A tyrosine near the end of a helix, flanked by acidic residues, marks the site examined here on a DNA-binding helix-turn-helix protein from [Clostridium] leptum. The binder is a nanobody, and residues are numbered sequentially along each chain. All structures and outcomes reflect a prediction model's assessment of the interface, and none is a laboratory measurement.

Target sequence: MKNLFGAILQELRKDHKITQKDLADILGVTSKTISNYETGSQFPDLLIIIKLAEYFDVNMDYLGGRTRISSKWETIEKGLEVNNLNLNLDDLLTLDNEDKKLIISFIKRLRKQKSYPQKNKNSI

Starting nanobody: QVQLVESGGGLVQPGRSLRLSCAASGYIVSKGYTAWYRQAPGKQRELVASIFSLGSTNYADSVKGRFTISRDNGKNTVYLQMNSLKPEDTAVYYCNVGAPTYWGQGTQVTVSS

The two are predicted to dock like this:
């Protein structure tokens, strides 16, 4: 049976090039406890999940496998800010579907035309 | 851009105290993870102490009872109070804010008689 939380945790840890012992020290647990989290033989309590989200700078829905978007809302808003334009997510969410489709198609074209890095350890 | 500036290091005798400071800009210490690491010559960098946004702290076994991590949210600064210093505490001490990782330049602490 696939353990979504454990797989996401292992991916995050490996992407940031830290060992299970390193992460254990960060959280104040044992290396075996981290191994158990990654295999699914032990599930962390809520406080450990909050610490993981803080340490890796990801939202908790990402850790739970409910979304592929790892960024916190504040980081997303800051990333959308351009020269005091004060764009926020409400501006995007209130667009009709045709305008959303236009924005998405423009983003896809720009990403194809520009040599943006492939997804790396510090993904968007 | 995140910048971390450590200060407070120096040369001290065994048994004395030092207080290290990590002044952060571009990162809000009250909303995230902050830690102190140290690295002695020829050794791997090791975690010394950490503090999470909700106030939870962790310490390396070698410093428990002697070192205290704290923060001043108004100054956006994290501190490491180091008491009862020993020669084995000699290292460069670094401030860190987790992953993605930002490090300060480090501050030298030397404990020698």
């Amino acid at each position: 049976m696939k353990n979504l939380f454990g797989a996401i945790l292992q991916e995050l840890r490996k992407d940031h090039k830290i060992t299970q012992k390193d992460l254990a020290d960060i959280l104040g647990v044992t290396s075996k406890t981290i191994s158990n989290y990654e295999t699914g033989s032990q599930f962390p309590d809520l406080l450990i999940i909050i610490k993981l989200a803080e340490y890796f700078d990801v939202n908790m829905d990402y850790l739970g496998g409910r979304t592929r978007i790892s960024s916190k809302w504040e980081t997303i808003e800051k990333g959308l800010e351009v020269n005091n334009l004060n764009l926020n997510l409400d501006d995007l969410l209130t667009l009709d579907n045709e305008d959303k489709k236009l924005i998405i198609s423009f983003i896809k074209r720009l990403r194809k035309q520009k040599s943006y890095p492939q997804k790396n350890k510090n993904s968007i | 851009q995140v910048q971390l500036v450590e200060s407070g290091g120096g040369l001290v005798q065994p048994g004395r105290s030092l207080r290290l400071s990590c002044a952060a800009s571009g990162y809000i210490v009250s909303k995230g993870y902050t830690a102190w690491y140290r690295q002695a010559p020829g050794k791997q960098r090791e975690l010394v102490a950490s503090i999470f946004s909700l106030g939870s702290t962790n310490y390396a076994d070698s410093v428990k009872g002697r070192f205290t991590i704290s923060r001043d949210n108004g100054k956006n600064t994290v501190y490491l109070q180091m008491n009862s210093l020993k020669p084995e505490d000699t290292a460069v001490y670094y401030c860190n804010v987790g992953a993605p990782t930002y490090w300060g330049q480090g501050t030298q602490v030397t404990v020698s008689s």

At the outset, the nanobody's Tyr33 rests against target Ile26 and Tyr55, and its framework Leu47 against target Asp25. In CDR2, Ser53, Ser56 and Asn58 hydrogen-bond to the target's Glu54, Lys51 and Ile26 backbone, respectively. Each step mutates the nanobody and is compared with the parent sequence, the best design up to that point.

Step 1 changes Phe52 to Lys in CDR2 and Pro100 to Thr in CDR3. Phe52 lies against target Lys51 and Glu54, while Pro100 grazes target Asp57. The variant is far less likely to bind, by the model, and has no reliable placement. A positive charge beside target Lys51 may be unfavorable, but the two mutations cannot be separated.

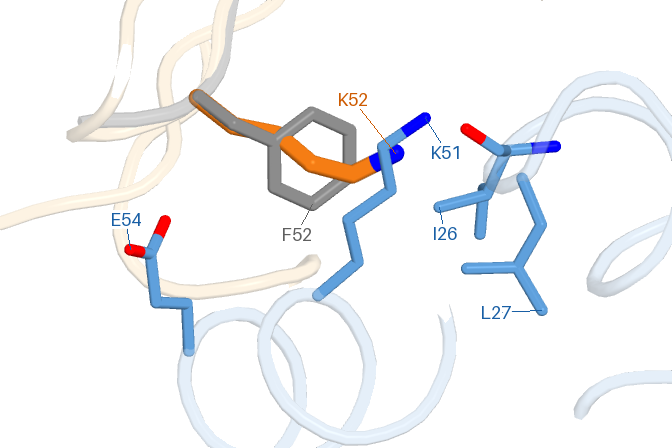
Phe52 to Lys, overlaid on the parent's pose near target Ile26, Lys51 and Glu54, with the old side chain gray, the new one orange and target residues blue. These views use one predicted model apiece and draw its polar contacts as dashes; only those that persist from model to model count as bonds in the text.

Step 2 changes Ala99 to Gly in CDR3, where the alanine contacts target His16 and Phe56 and forms a backbone hydrogen bond with target Tyr55. The mutation is predicted to be beneficial and enters the parent sequence. Gly99 only brushes Tyr55, but Pro100 now settles against His16 and Tyr55. Removing the methyl group probably lets the loop reposition.

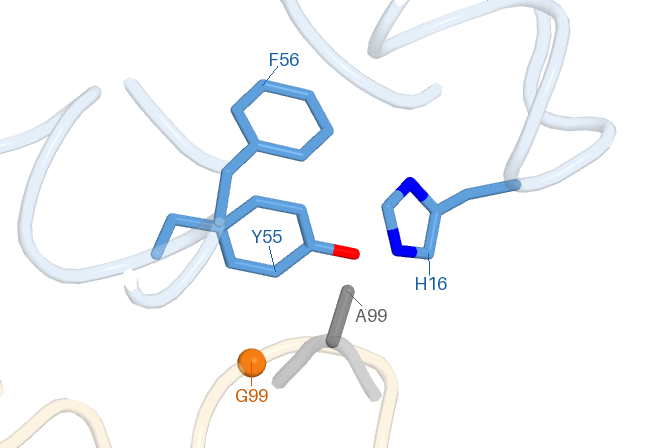
Ala99 to Gly, with target His16, Tyr55 and Phe56.

Step 3 changes Gly99 to Tyr and Pro100 to Phe, replacing both residues that face target Tyr55. The modelled interaction gets much weaker, and no dependable pose emerges. Adjacent aromatic rings may be too bulky here.

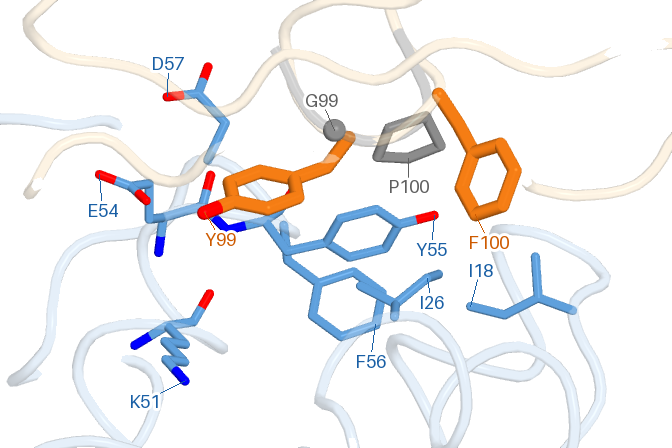
Gly99 to Tyr and Pro100 to Phe, overlaid on the parent's pose near target Glu54, Tyr55, Phe56 and Asp57.

Step 4 changes Lys31 to Asn in CDR1 and Gly99 to Leu. Lys31 lightly touches target Glu54 and Glu74, and Gly99 skims target Tyr55. The pair is predicted to be deleterious. Asn31 still grazes Glu54, while Leu99 contacts target His16, Tyr55 and Phe56 and bonds to the Tyr55 backbone. Pro100 loses its contacts, suggesting that the two CDR3 positions compete for one surface, although losing the lysine's charge may also matter.

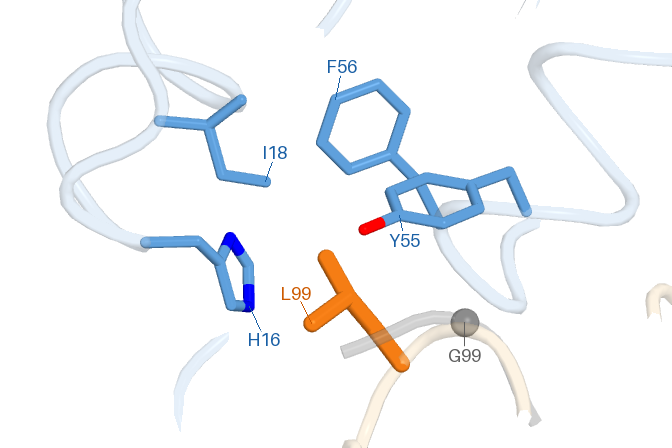
Gly99 to Leu, with target His16, Ile18, Tyr55 and Phe56.

Step 5 changes Leu54 to Asp in CDR2, where the leucine makes marginal contact with target Leu47 and Ile50. By the model, this variant is less likely to bind. Asp54 grazes target Lys51, Tyr33 gains contact with target Glu54, and Gly99 bonds to the target Tyr55 backbone. These gains do not explain the decline.

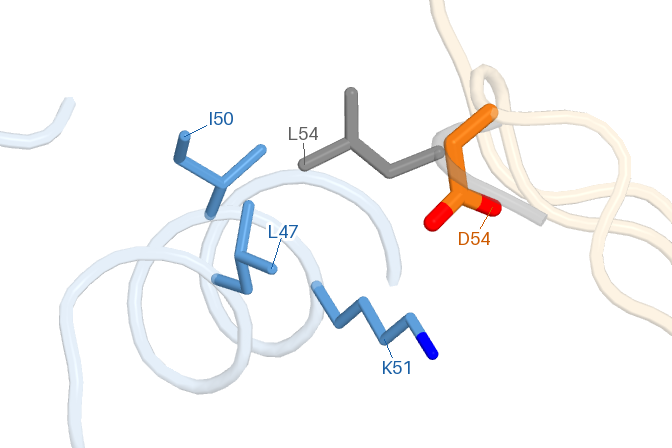
Leu54 to Asp, with target Leu47, Ile50 and Lys51.

Step 6 changes Ser50 to Asn in CDR2 and Gly98 to Lys in CDR3. The old residues just reach target Ile26 and Tyr55, respectively. The modelled interaction gets stronger, and both mutations are carried forward. Asn50 hydrogen-bonds to the Ile26 backbone, and Lys98 forms a salt bridge with target Asp57. Tyr33 also meets target Glu54, and Gly99 bonds to the Tyr55 backbone. Both longer side chains reach polar partners, so either could account for the gain.

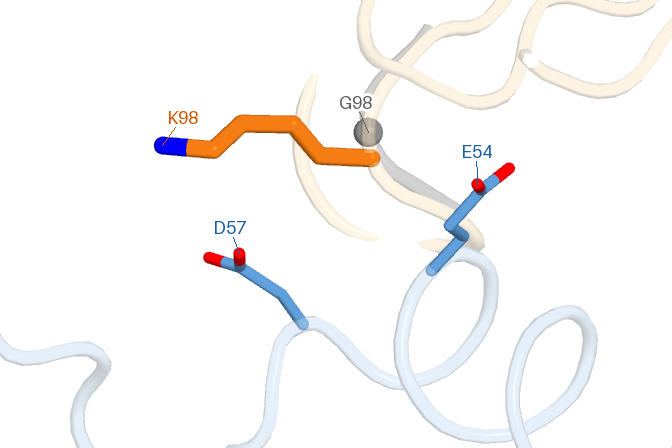
Gly98 to Lys, with target Glu54 and Asp57.

Step 7 changes Asn58 to Lys and Gly99 to Leu, two residues that bond to the target backbone at Ile26 and Tyr55, respectively. The combination is predicted to be strongly deleterious, leaving the nanobody's position uncertain. Lysine may be too long to reproduce the asparagine's bond, and leucine may again displace Pro100.

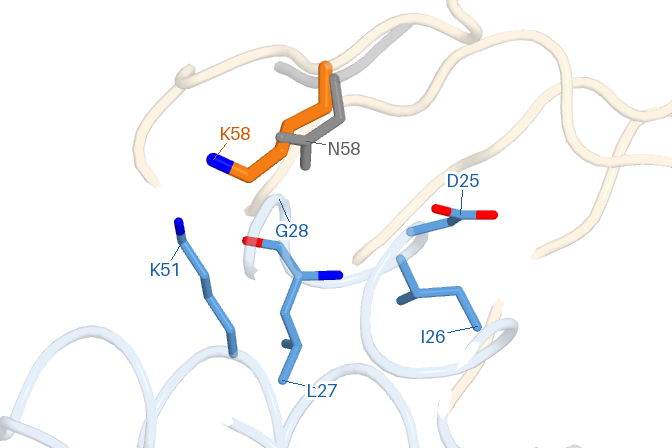
Asn58 to Lys, overlaid on the parent's pose near target Asp25, Ile26, Gly28 and Lys51.

Step 8 changes Asn50 to Leu, replacing an amide that bonds to the target Ile26 backbone. The modelled interaction weakens. Leu50 rests against Ile26, while Tyr33 loses that contact and gains a backbone hydrogen bond to target Glu54. Ser56 loses its bond to target Lys51. As the two side chains are similar in size, the polar amide appears to be what suits this position.

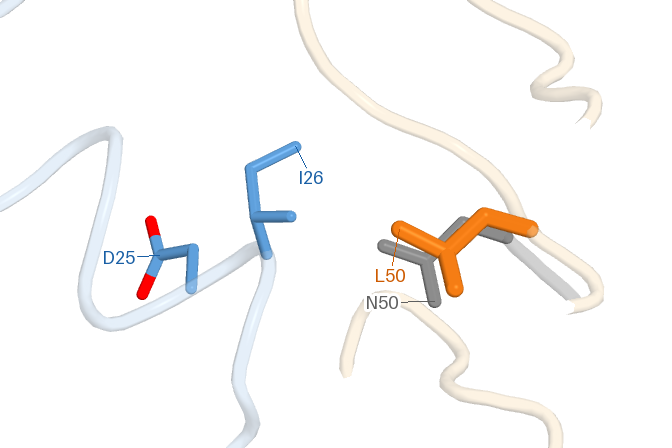
Asn50 to Leu, with target Asp25 and Ile26.

Step 9 changes Phe52 to Met and Asn58 to Gly. The ring covers target Ile26, Lys51 and Glu54, and the amide bonds to the Ile26 backbone. Predicted binding becomes far less likely, with no trustworthy pose. The loss of a rigid, flat surface, of the hydrogen bond, or of both could be responsible.

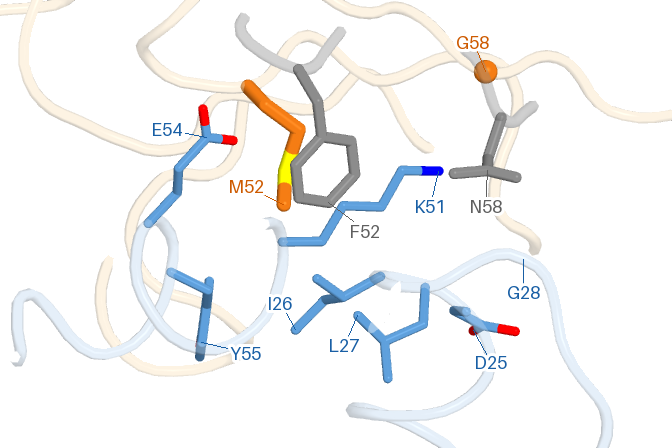
Phe52 to Met and Asn58 to Gly, with target Ile26, Lys51, Glu54 and Tyr55.

Step 10 changes Asn50 to Ser and Phe52 to Leu, both of which contact target Ile26, with the ring extending to target Lys51 and Glu54. The model finds this strongly deleterious and cannot place the nanobody with confidence. Earlier parents dock with Ser50, which casts suspicion on the lost ring without isolating it.

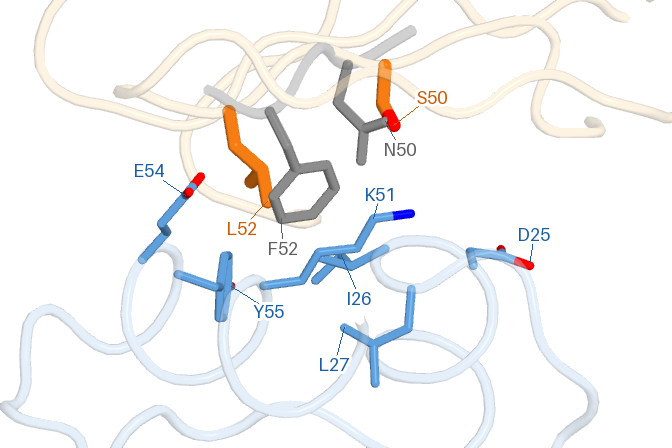
Phe52 to Leu and Asn50 to Ser, with target Ile26, Lys51, Glu54 and Tyr55.

Step 11 changes Asn50 to Ser and Gly99 to Ser, at residues bonded to the backbone of target Ile26 and Tyr55, respectively. The modelled interaction gets much weaker, and the pose is unresolved. Serine may be too short at position 50 while restricting the loop at position 99.

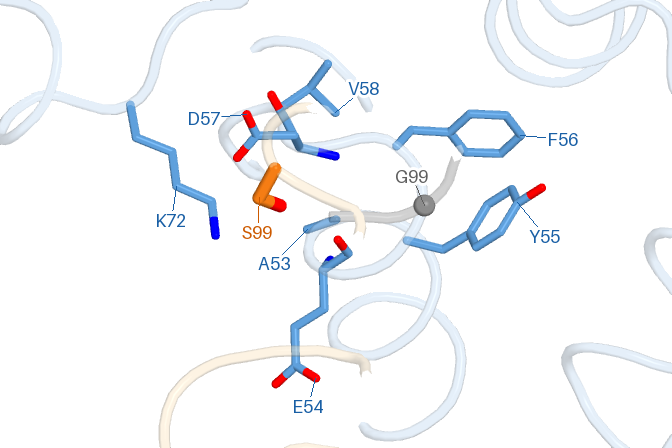
Gly99 to Ser, overlaid on the parent's pose near target Glu54, Tyr55, Phe56 and Asp57.

Step 12 changes Ser53 to Gly and Pro100 to Gly. Ser53 bonds to target Glu54 through both backbone and side chain, and Pro100 lies against target His16 and Tyr55. The result is predicted to be neutral, so the parent sequence stands. Gly53 keeps the backbone bond, and Gly100 makes no lasting contact. Neither side chain appears essential, so displacement of Pro100 may not fully explain the results at position 99.

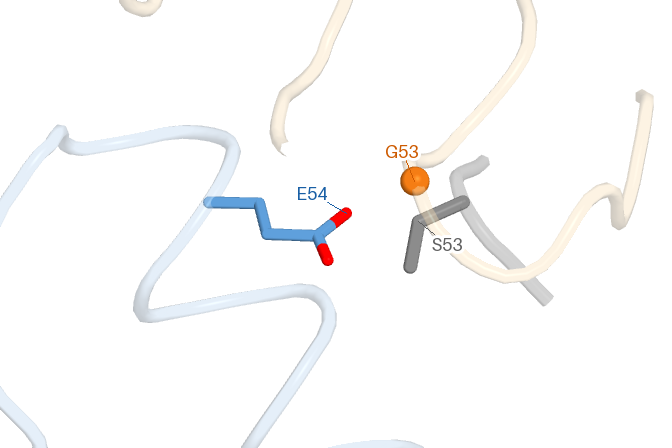
Ser53 to Gly, with target Glu54.

Step 13 changes Thr34 to Ser in CDR1 and Leu54 to Asp. Thr34 has no persistent target contact, and Leu54 brushes target Leu47. The variant is more likely to bind, by the model, and becomes the parent sequence. Ser34 also stays off the target, while Asp54 grazes target Lys51. Tyr33 trades its packing against target Glu54 for a backbone hydrogen bond, and Gly99 loses its bond to target Tyr55. Because Asp54 alone is unfavorable in step 5, the gain may come from Ser34 or depend on the mutations from step 6. The contacts do not settle this.

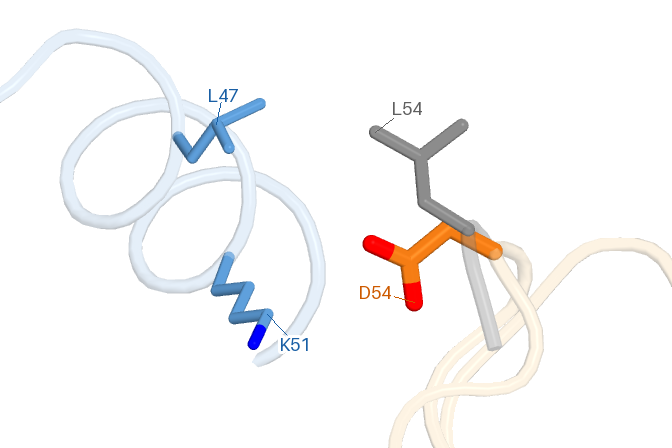
Leu54 to Asp, with target Leu47 and Lys51.

Step 14 changes Gly99 to Leu and Pro100 to Met, where the glycine skims target Tyr55 and the proline meets target His16 and Tyr55. A deleterious effect is predicted. Leu99 occupies the surface formed by target His16, Tyr55 and Phe56, Met100 reaches target Asp22, and Lys98 loses its salt bridge to target Asp57. The added bulk seems to shift CDR3 at the expense of that charge pair.

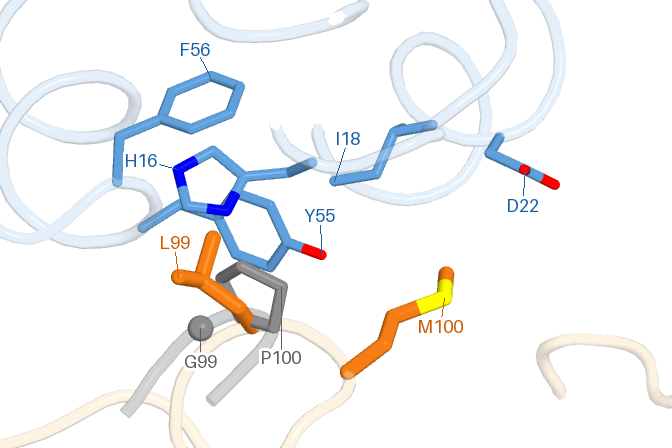
Gly99 to Leu and Pro100 to Met, with target His16, Asp22, Tyr55 and Phe56.

Step 15 changes Asn50 to Tyr, at the hydrogen bond to the target Ile26 backbone. The modelled interaction gets much weaker. Tyr50 lies against Ile26 and bonds to the backbone of target Asp25 and Ile26, and Gly99 regains its bond to target Tyr55. However, nanobody Leu47 leaves Asp25, Asn58 loses its bond to Ile26, and Tyr33 loses its bond to target Glu54. The large ring probably pushes its neighbors off their partners.

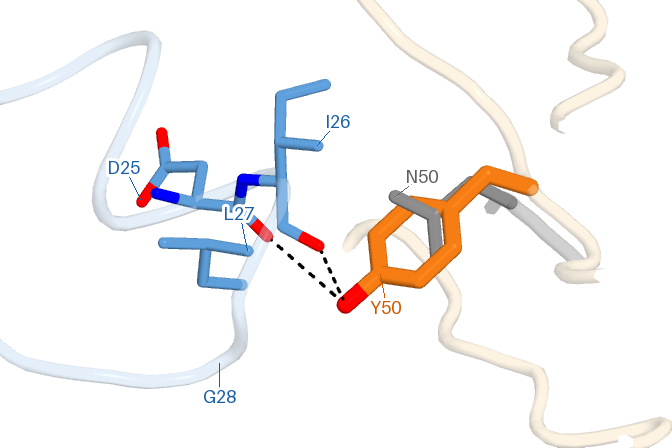
Asn50 to Tyr, with target Asp25, Ile26, Leu27 and Gly28.

Step 16 changes Ser53 to Glu and Pro100 to Trp. The serine bonds to target Glu54, and the proline contacts target His16 and Tyr55. By the model, the variant is far less likely to bind. Trp100 rests on target His16 and Ile18 and hydrogen-bonds to Tyr55. Glu53 keeps the backbone bond but places a negative charge beside Glu54. Repulsion is a plausible cause, though the tryptophan's bulk may contribute.

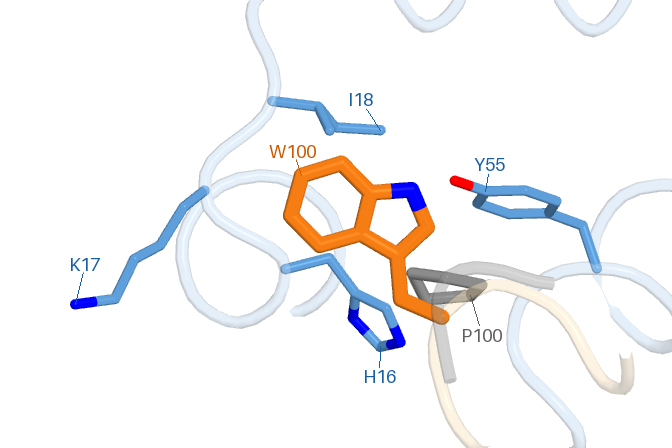
Pro100 to Trp, with target His16, Lys17, Ile18 and Tyr55.

Step 17 changes Ser53 to Asn, removing the hydroxyl that bonds to target Glu54. The mutation is predicted to be neutral and is not retained. Asn53 keeps the backbone bond, and Tyr33 regains packing against Glu54. As with glycine, the backbone bond appears sufficient.

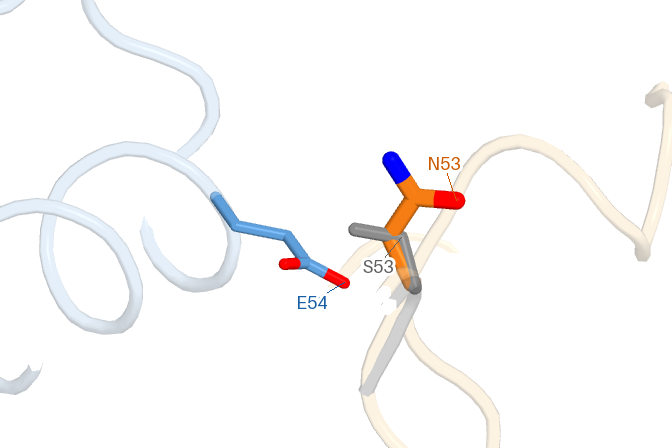
Ser53 to Asn, with target Glu54.

The best design comes from step 13 and carries Thr34 to Ser, Ser50 to Asn, Leu54 to Asp, Gly98 to Lys and Ala99 to Gly. Its interface is predicted with confidence, and the model considers it far more likely to bind than the starting nanobody.

Final sequence: QVQLVESGGGLVQPGRSLRLSCAASGYIVSKGYSAWYRQAPGKQRELVANIFSDGSTNYADSVKGRFTISRDNGKNTVYLQMNSLKPEDTAVYYCNVKGPTYWGQGTQVTVSS

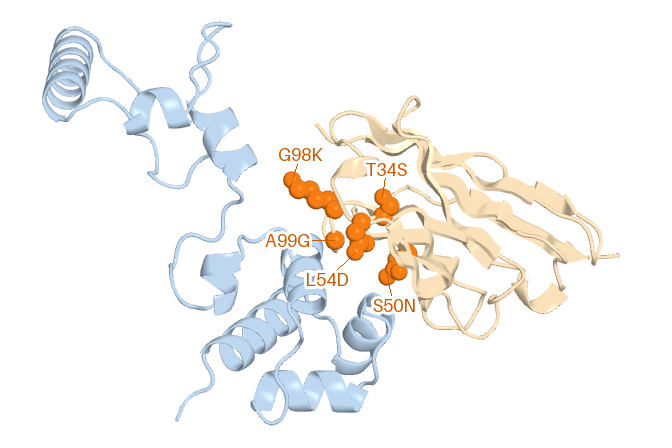
The final complex, with the target pale blue, the nanobody pale orange and side chains that differ from the start as orange spheres.

The predictions favor a binder that combines aromatic packing with polar bonds to this target's helices. Nanobody Tyr33 covers target Ile26 and Tyr55, and Phe52 covers target Lys51 and Glu54. The Ile26 backbone is well served by compact amides at nanobody positions 50 and 58, with both leucine and tyrosine disfavored at 50. Every variant lacking Phe52 or Asn58 loses its predicted pose, although each also carries a second mutation. Framework Leu47 and the bond from Ser56 to target Lys51 persist in the best design but are never tested by mutation.

In CDR3, the model favors a lysine at 98 to pair with target Asp57, glycine at 99, and a compact residue at 100 beside target His16 and Tyr55. Position 53 appears to need its backbone bond to target Glu54 and a small, uncharged residue. The predictions argue against an acid next to Glu54, and against bulky residues at 50, 99 or 100, whose new contacts often come at the cost of existing ones.